The target is the aspartate carbamoyltransferase regulatory chain from Bacteroidota.

Target sequence: MEERHLIVTAIKNGTVLDHIPADQIYRVMDILGLRGAPNQITVGINLDSKTLGKKGIIKIADRWLEDSEVNRLALVAPNATINIIKDFQVTEKKVIRTPKEIVGIARCNNPKCITNHEPIKTRFTTIEKNGEISLLCHYCEKITPAQKIKIISGDDE

Starting minibinder: ELDFMEKFEKLKEKAARFEEKNGVKDVRFFLYVDGNKPRVEVPIDEDDPDYDLAEELLKKLEEILQ

In silico complex, binder last:
């Protein structure tokens, strides 16, 4: 018809993340350090109401994710699909694999944990149970669901 | 004055209220930046019977970006 109400901001080159739980989109932005470059980012709701409730999509222009970055997404979006786009076409789909340990990218939620009081790099063992991921802190031994743990952004050292 | 993700969260809240009020499910929208200005689109097929609802949603979402 006349106007572009149906225009999706296509990207020529970059990465499309799909099937992100809608309430986890802000955490994905943090994990990937995307808040500082909004001109490269399209964020939307792309729903599949029959499976997991509302889903989000992030399109990232001119950026390719390394495997380590992809695997960090297991904390917040383990069922996300990751599409590599070249010349407006999907050329590769990457698989998220839950790492056995999480080092230096999550903050322990226990306020008494020594990692919250000293400059100690955090370390967690991942526990996968019934399709859910929890994190066992190496230092205080408390277990936190991955969906509740604070992610250290790229700007937080 | 609102940052990009704050705008996105407000759009999500508005879309959810729109779904509840109109008895619709699974509305879609996209937020992006064009020339340093936030924009929103609501994708819908031209022949979709909900086209008028989608236009109404788009207007409401654009108000949040103003």
């Amino acid at each position: 018809m006349e106007e572009r109400h149906l225009i999706v901001t296509a990207i020529k080159n970059g990465t499309v993340l799909d099937h992100i739980p809608a309430d986890q989109i802000y955490r994905v932005m943090d994990i990937l350090g995307l808040r500082g470059a909004p001109n490269q980012i399209t964020v939307g709701i792309n729903l599949d109401s029959k499976t997991l409730g509302k889903k989000g999509i992030i399109k990232i222009a001119d950026r390719w994710l390394e495997d380590s970055e992809v695997n960090r997404l297991a904390l917040v979006a383990p069922n996300a699909t990751i599409n590599i786009i070249k010349d407006f076409q999907v050329t590769e789909k990457k698989v998220i694999r839950t790492p056995k340990e999480i080092v230096g990218i999550a903050r322990c939620n226990n306020p008494k944990c020594i990692t919250n009081h000293e400059p100690i790099k955090t370390r967690f063992t991942t526990i996968e149970k019934n399709g859910e991921i929890s994190l066992l802190c190496h230092y205080c031994e408390k277990i936190t669901p991955a969906q509740k743990i604070k992610i250290i952004s790229g700007d937080d050292e | 004055e609102l940052d990009f993700m704050e705008k996105f969260e407000k759009l999500k809240e508005k879309a959810a209220r729109f779904e509840e009020k109109n008895g619709v499910k699974d509305v879609r929208f996209f937020l992006y930046v064009d020339g340093n200005k936030p924009r929103v689109e609501v994708p819908i097929d031209e022949d979709d019977p909900d086209y008028d609802l989608a236009e109404e949603l788009l207007k409401k979402l654009e108000e949040i970006l103003q």

All structures and binding effects described here are inferred by computation, not observed in experiments.

## Candidate 1

What does p.Phe8Met + p.Glu41Gln + p.Tyr51Gln do to the starting binder?

It is predicted to bind much worse, so the starting design remains the parent, the best so far. Phe8, in the binder's first helix, lies against target Ile25, Val43, Gly44 and Ile45, while the other two positions contribute little contact. Losing the ring is a plausible cause, but the candidate cannot be placed reliably on the target.

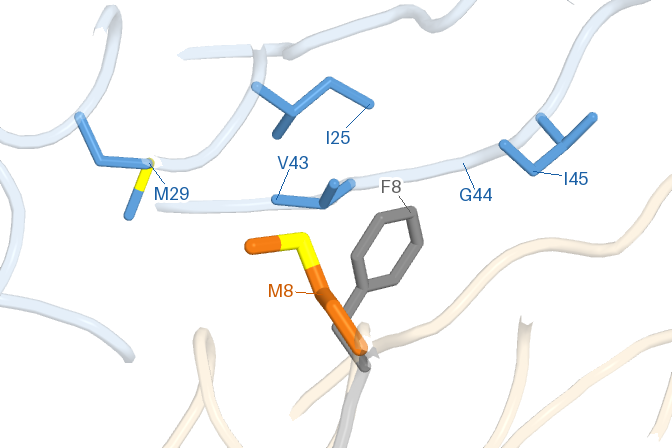
Binder p.Phe8Met, overlaid on the parent's pose near target Ile25, Val43 and Ile45, with the old side chain gray, the new one orange and target residues blue. Here and below, any dashes link polar atoms that lie close in one sampled model; a bond that most other predictions lack is treated as absent in the text.

## Candidate 2

How does p.Met5Ile + p.Leu11Gln fare?

The pair is expected to hurt badly and is dropped. Binder Met5 touches target Ile25, Tyr26, Met29 and Arg35; Leu11 has no steady target contact and may support the binder's own fold, which polar glutamine could disturb. Without a dependable model of the new complex, neither substitution can be singled out.

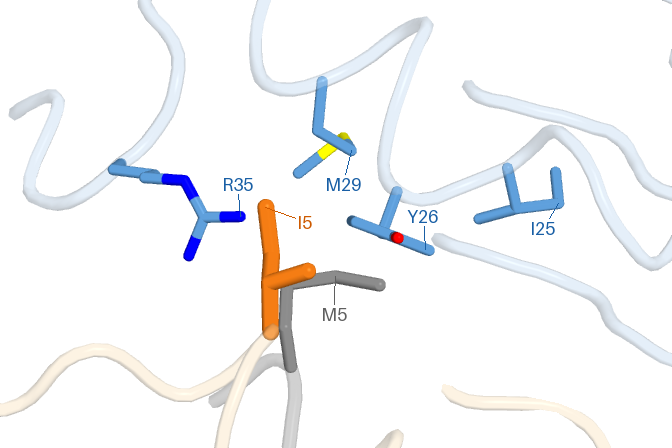
Binder p.Met5Ile beside target Ile25, Tyr26, Met29 and Arg35.

## Candidate 3

What follows from p.Asn36Thr + p.Glu41His + p.Glu46Leu?

This set is predicted to weaken binding greatly, and the parent stays. Binder Asn36 only grazes target Asn39, binder Glu41 grazes target Ile7 and Val8, and the binder's loop residue Glu46 has no lasting contact. Such marginal contacts do not explain why the binding position becomes uncertain.

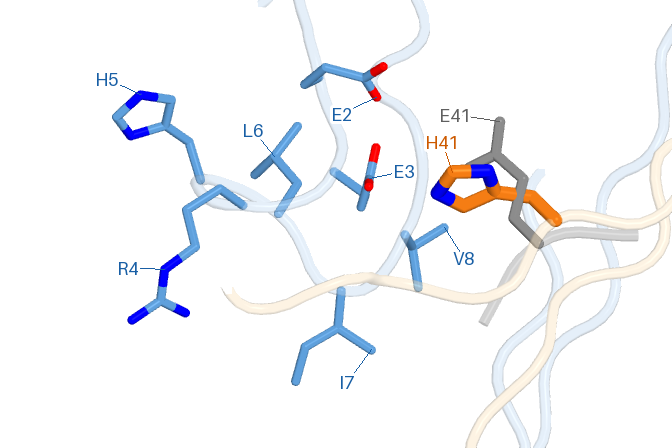
Binder p.Glu41His near target Leu6, Ile7 and Val8.

## Candidate 4

What is the effect of p.Phe4Trp + p.Met5Ile + p.Tyr32His?

The candidate is predicted to bind better and becomes the parent. In the first helix, Trp4 keeps phenylalanine's contacts with target Ile41 and Val43 and trades target Pro38 for Met29 and Leu34, suggesting that the larger ring fills this hydrophobic patch more fully. Binder Ile5 retains target Met29 and Arg35 but leaves Ile25 and Tyr26.

On the binder's first strand, His32 rests against target Thr42 as tyrosine did and adds a hydrogen bond to it, while binder Val33 gains a backbone hydrogen bond with target Ile41. The credit cannot be divided, though Ile5 is evidently acceptable in this setting.

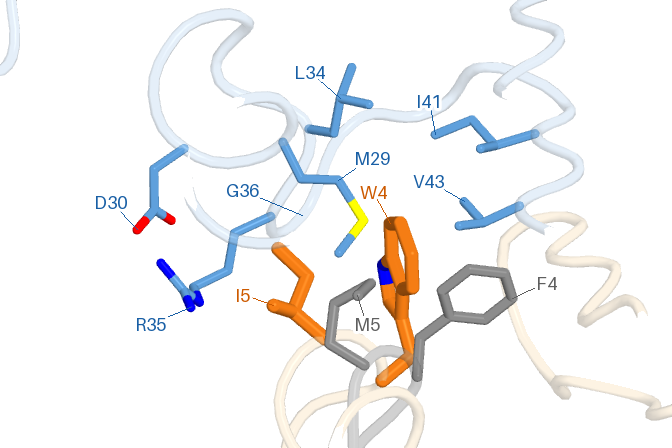
Binder p.Phe4Trp + p.Met5Ile among target Met29, Leu34, Arg35, Ile41 and Val43.

## Candidate 5

Where does p.Glu9Met + p.Arg28Ala lead?

Predicted binding is about the same, and the pair is not kept. Binder Met9 leans on target Tyr26 as glutamate did. In the loop before the first strand, Ala28 keeps target Asn46 and loses Leu47, which binder Phe30 picks up. Neither original charge appears essential.

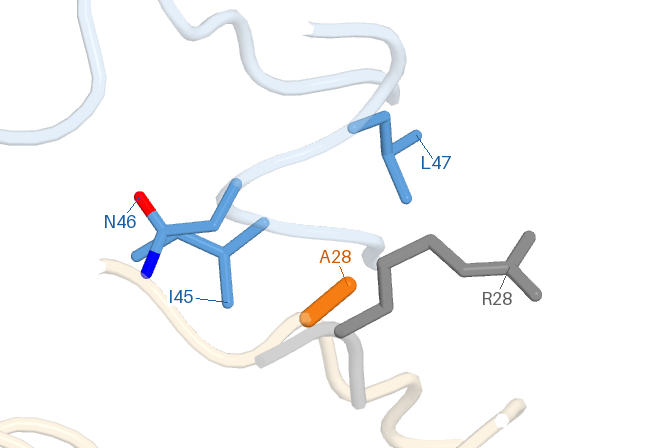
Binder p.Arg28Ala next to target Ile45, Asn46 and Leu47.

## Candidate 6

How does the parent respond to p.His32Tyr + p.Glu46Gln?

The result is expected to be a much weaker binder, with no trustworthy placement, and is set aside. Binder Glu46 makes no steady target contact, so suspicion falls on losing the hydrogen bond from His32 to target Thr42. Yet the starting design accommodates Tyr32, so this explanation is incomplete.

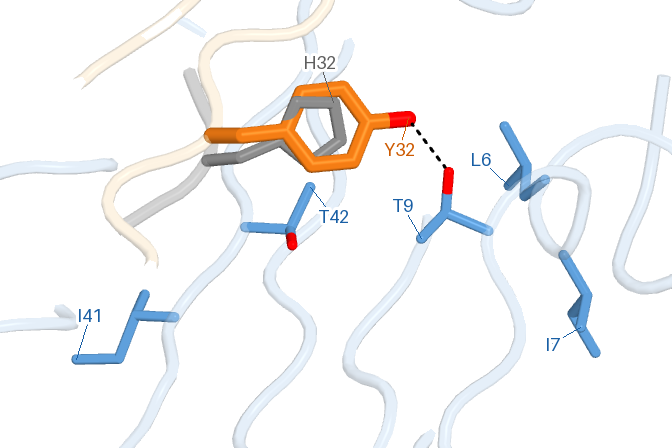
Binder p.His32Tyr near target Ile41 and Thr42.

## Candidate 7

What comes of p.His32Trp + p.Asp34Ser + p.Glu41Val?

These strand substitutions are predicted to weaken binding sharply and are discarded. In the parent, His32 bonds to target Thr42, Asp34 touches target Gln40, and Glu41 bonds to the backbone of target Ile7. Valine's side chain cannot hydrogen bond and tryptophan may be too bulky, although the new complex is too uncertain to confirm either idea.

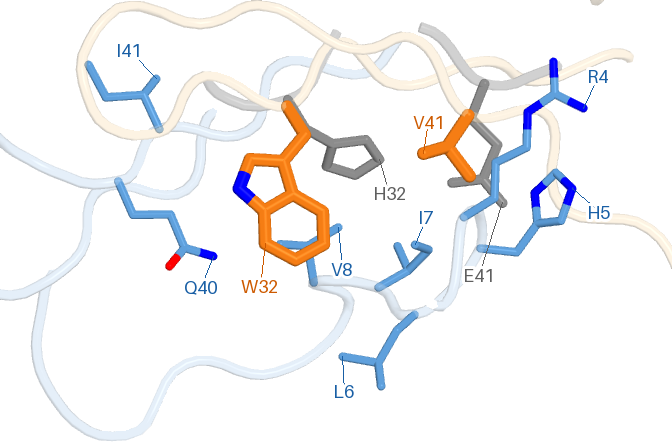
Binder p.His32Trp + p.Glu41Val with target Ile7, Val8, Gln40 and Ile41.

## Candidate 8

How does p.Glu19Ala + p.Val27Ile + p.His32Val compare with the parent?

It is predicted to bind worse and is not adopted. Binder Ala19 loses a salt bridge to target Lys54, and binder Val32 touches target Gln40 and Thr42 without histidine's hydrogen bond. Binder Ile27 gains packing and a backbone bond with target Leu47, but the binder shifts, parting its Asp3 from target Arg35 and its Trp4 from target Leu34. The losses seem to outweigh the gains.

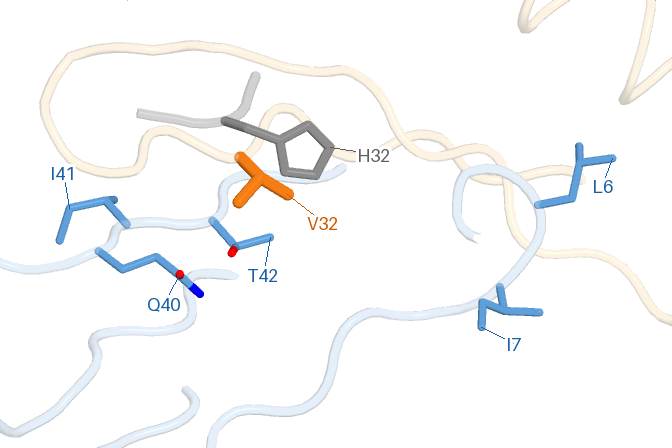
Binder p.His32Val beside target Gln40, Ile41 and Thr42.

## Candidate 9

What happens with p.Phe29Arg + p.Leu31Val + p.His32Leu?

The combination is expected to hurt severely, leaving the parent in place. Binder Phe29 and Leu31 pair through their backbones with target Ile45 and Val43, as neighbouring strands do in a sheet. No reliable new arrangement emerges, perhaps because arginine brings charge to where a ring covered target Ile45, while leucine's side chain cannot bond to target Thr42.

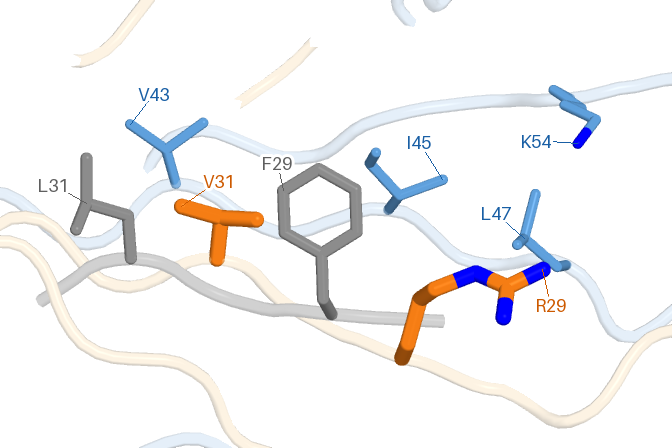
Binder p.Phe29Arg + p.Leu31Val near target Val43, Ile45 and Leu47.

## Candidate 10

What does p.Arg28Gln + p.Phe29Tyr + p.Phe30Leu bring?

This candidate is expected to be a weaker binder and is passed over. Binder Gln28 still meets target Asn46, and binder Tyr29 preserves the bond and packing with target Ile45. The clearest loss is at binder position 30: phenylalanine spreads across target Thr42, Gly44, Asn46 and Ile57, whereas leucine hardly reaches the surface. Glycine has no side chain, so a broad ring probably suits the space above it.

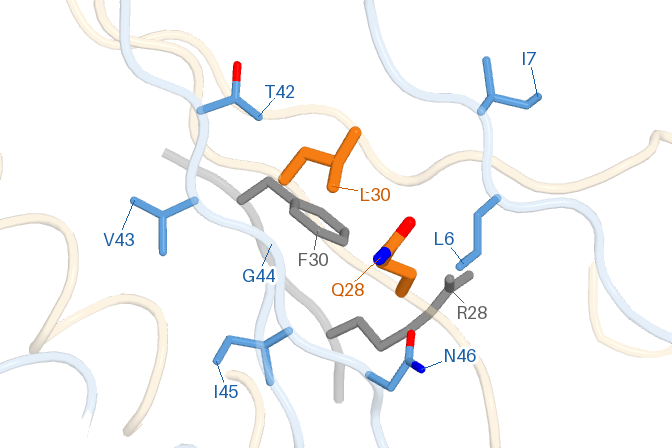
Binder p.Arg28Gln + p.Phe30Leu facing target Leu6, Thr42, Gly44 and Asn46.

## Candidate 11

How does p.Asp26Pro + p.Arg28Ala + p.Leu61Phe turn out?

It is predicted to strengthen binding, and all three substitutions are carried forward. Binder position 26 switches from target Leu47 to Asn46, which binder Ala28 still touches, and the backbone of binder Val27 gains a hydrogen bond to that asparagine. Proline may hold the loop in a suitable shape. Phe61, in the second helix, has no steady target contact but could contribute through the fold.

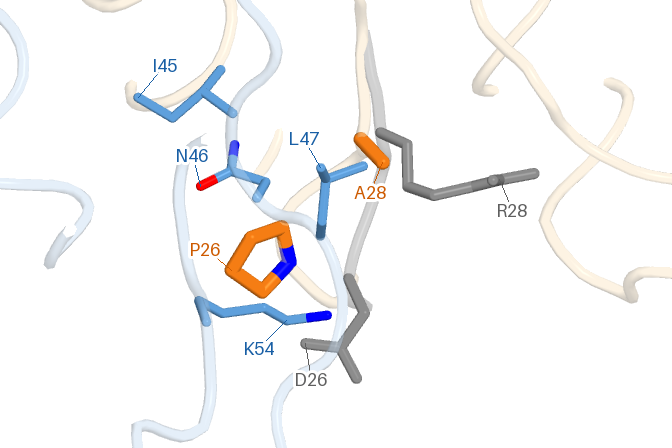
Binder p.Asp26Pro + p.Arg28Ala beside target Asn46, Leu47 and Lys54.

## Candidate 12

What does p.Phe29Tyr + p.Phe30Leu do in this parent?

The candidate is predicted to bind far worse and is dropped. Binder Tyr29 again keeps its hold on target Ile45, while binder Leu30 gives up the ring's packing on target Thr42, Gly44 and Leu47. This echoes candidate 10 and points to Phe30, though a cost from tyrosine's hydroxyl cannot be excluded.

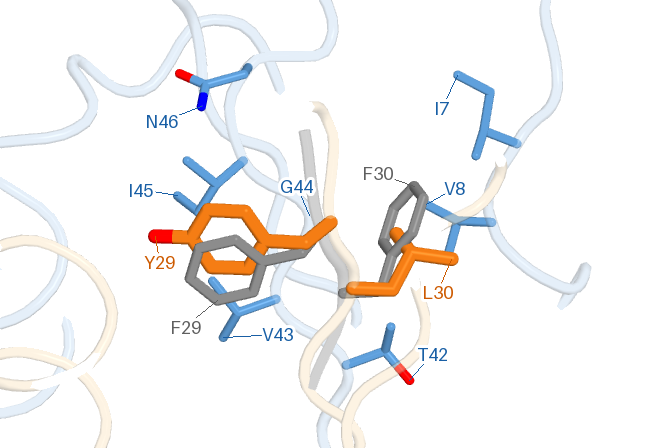
Binder p.Phe29Tyr + p.Phe30Leu along target Thr42, Val43, Gly44 and Ile45.

## Candidate 13

What results from p.Leu2Met + p.Glu19Gly?

The pair is expected to help and yields the new parent. Binder Glu19 by now only brushes target Asn46, and neither Gly19 nor either residue at position 2 contacts the target steadily. Elsewhere, binder Phe8 and Lys12 reach target Tyr26, and binder Lys25 reaches target Lys54. The benefit may be indirect, through a small adjustment of the first helix.

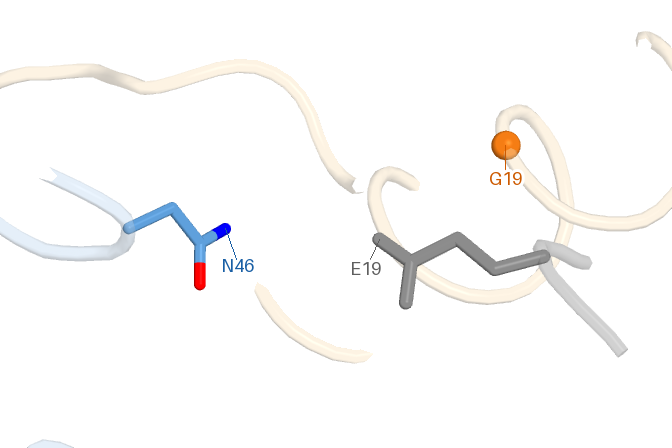
Binder p.Glu19Gly near target Asn46.

## Candidate 14

How does the binder take p.Phe8Asn + p.Glu9Arg + p.Asp34Asn?

It is expected to be a far weaker binder, so the parent stands. Binder Asn8 hydrogen bonds to target Tyr26 but abandons target Met29, Val43 and Ile45, probably a poor exchange on a hydrophobic surface. Binder Arg9 puts a positive charge near target Arg35, and binder Asn34 loses the hydrogen bond to target Gln40. Each could contribute.

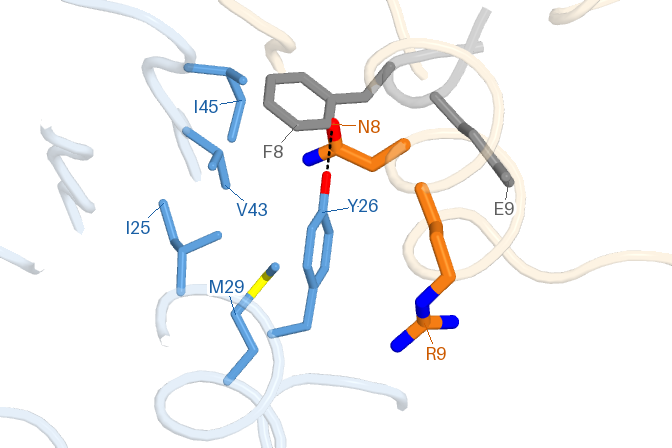
Binder p.Phe8Asn + p.Glu9Arg with target Tyr26, Met29, Val43 and Ile45.

## Candidate 15

And what of p.Phe8Leu + p.Glu9Met + p.Lys12Gln?

Binding is predicted to stay much as it is, and the parent is retained. Binder Leu8 covers target Tyr26, Met29, Val43 and Ile45 just as phenylalanine does, suggesting that a ring is dispensable when the hydrophobic side chain fits. Binder Met9 and Gln12 preserve their predecessors' packing, and a new hydrogen bond from Gln12 to target Tyr26 brings no evident net gain.

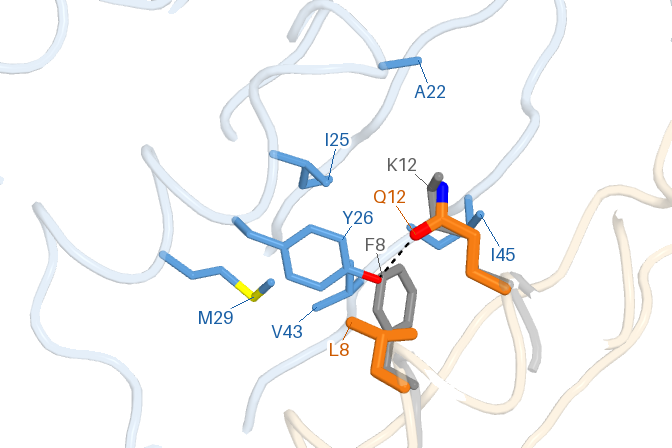
Binder p.Phe8Leu + p.Lys12Gln against target Tyr26, Met29, Val43 and Ile45.

## Candidate 16

Where does p.Glu9Lys + p.Val27Gln leave the design?

It is predicted to bind about equally well and does not replace the parent. Binder Lys9 still touches target Tyr26; its closeness to positively charged target Arg35 may be offset by a new salt bridge from binder Glu6 to that arginine. Binder Gln27 keeps the bond to target Asn46, which uses the binder's backbone rather than its side chain.

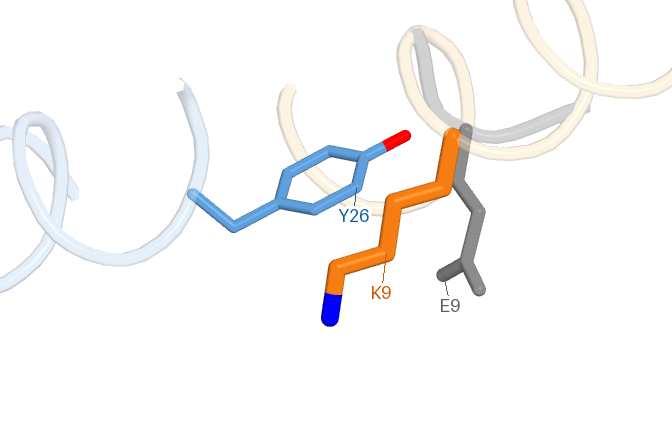
Binder p.Glu9Lys beside target Tyr26.

## Candidate 17

What is the outcome of p.Leu31Gln + p.Glu62Lys?

The pair is predicted to weaken binding greatly and is rejected. Binder Leu31 shares a backbone bond with target Val43, while binder Glu62 lacks a steady target partner. Glutamine could make the same bond, so the contacts do not explain why no convincing complex emerges. Lost hydrophobic support for the strand is one possibility.

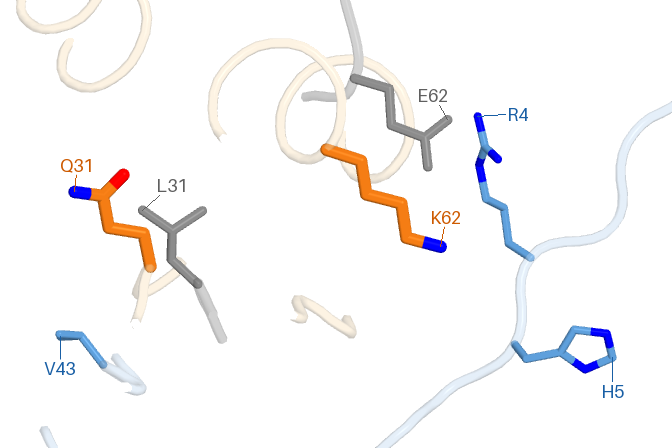
Binder p.Leu31Gln + p.Glu62Lys, overlaid on the parent's pose, with target Arg4, His5 and Val43.

## Candidate 18

How does p.Glu6Met + p.Phe29Leu + p.Glu62Asp perform?

This set is expected to hurt considerably and is not kept. Binder Leu29 retains the backbone bond and packing with target Ile45, and positions 6 and 62 have little or no target contact. However, binder Lys12, Lys25 and Ala28 lose touch with target Tyr26, Lys54 and Leu47, respectively. The Phe29 ring may brace the surrounding helix and loop.

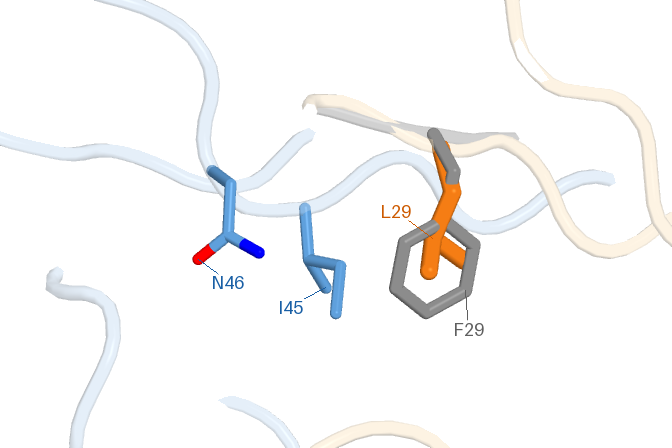
Binder p.Phe29Leu next to target Ile45 and Asn46.

## Candidate 19

What does p.Lys12Asp + p.Phe29Pro + p.Phe30Tyr do?

The candidate is predicted to bind much worse, and the parent stays. Proline lacks the amide hydrogen used in strand pairing, so binder Pro29 probably disrupts the pairing with target Ile45. Binder Asp12 is shorter than the lysine that spans target Tyr26 and Ile45, and binder Tyr30 adds a hydroxyl to a ring that meets target Leu47 and Ile57. With no credible bound arrangement, these remain inferences.

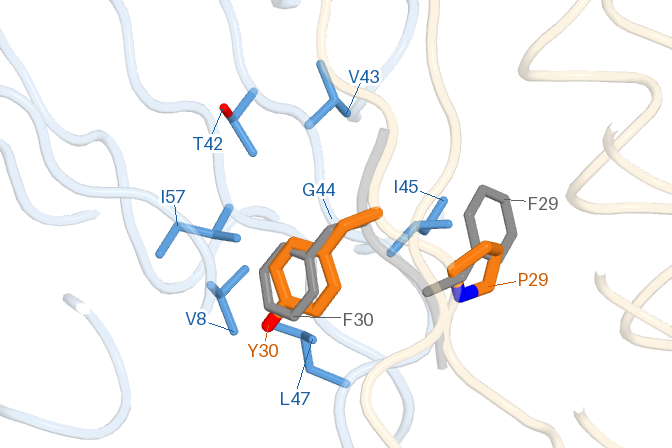
Binder p.Phe29Pro + p.Phe30Tyr near target Gly44, Ile45, Leu47 and Ile57.

## What does this target want from a binder?

The best design is candidate 13, which is predicted to bind far better than the start. It carries p.Leu2Met + p.Phe4Trp + p.Met5Ile + p.Glu19Gly + p.Asp26Pro + p.Arg28Ala + p.Tyr32His + p.Leu61Phe.

Final sequence: EMDWIEKFEKLKEKAARFGEKNGVKPVAFFLHVDGNKPRVEVPIDEDDPDYDLAEELLKKFEEILQ

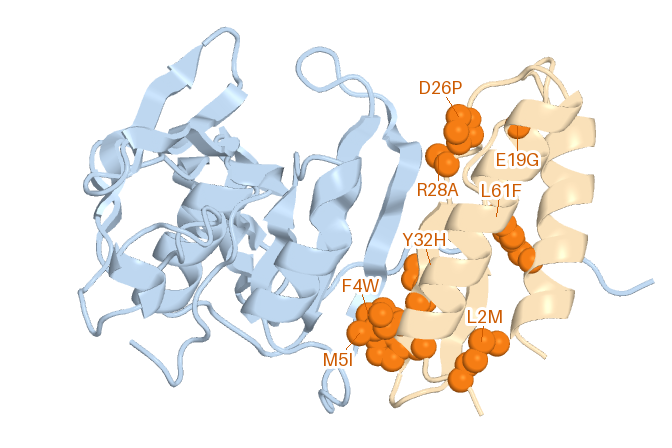
The final complex, with the target pale blue, the binder pale orange and side chains that differ from the start as orange spheres.

The predictions favor a binder strand whose positions 29, 31 and 33 pair with the backbone of target Ile45, Val43 and Ile41. Along it they prefer phenylalanine at 29 and 30, leucine at 31, and hydrogen bonds from His32 to target Thr42 and from Asp34 to target Gln40. The preceding loop does well with Pro26 and Ala28 against target Asn46.

In the binder's first helix, they favor hydrophobic side chains around target Met29: tryptophan at 4 together with isoleucine at 5, and phenylalanine or leucine at 8. Nearby, binder Asp3 forms a salt bridge with target Arg35. Binder positions 9, 27 and 28 appear more tolerant.

The predictions discourage a small polar residue at 8, removing either ring at 29 or 30, and replacing Leu31 or His32. Because every candidate combines substitutions, these preferences are firmest where several candidates agree.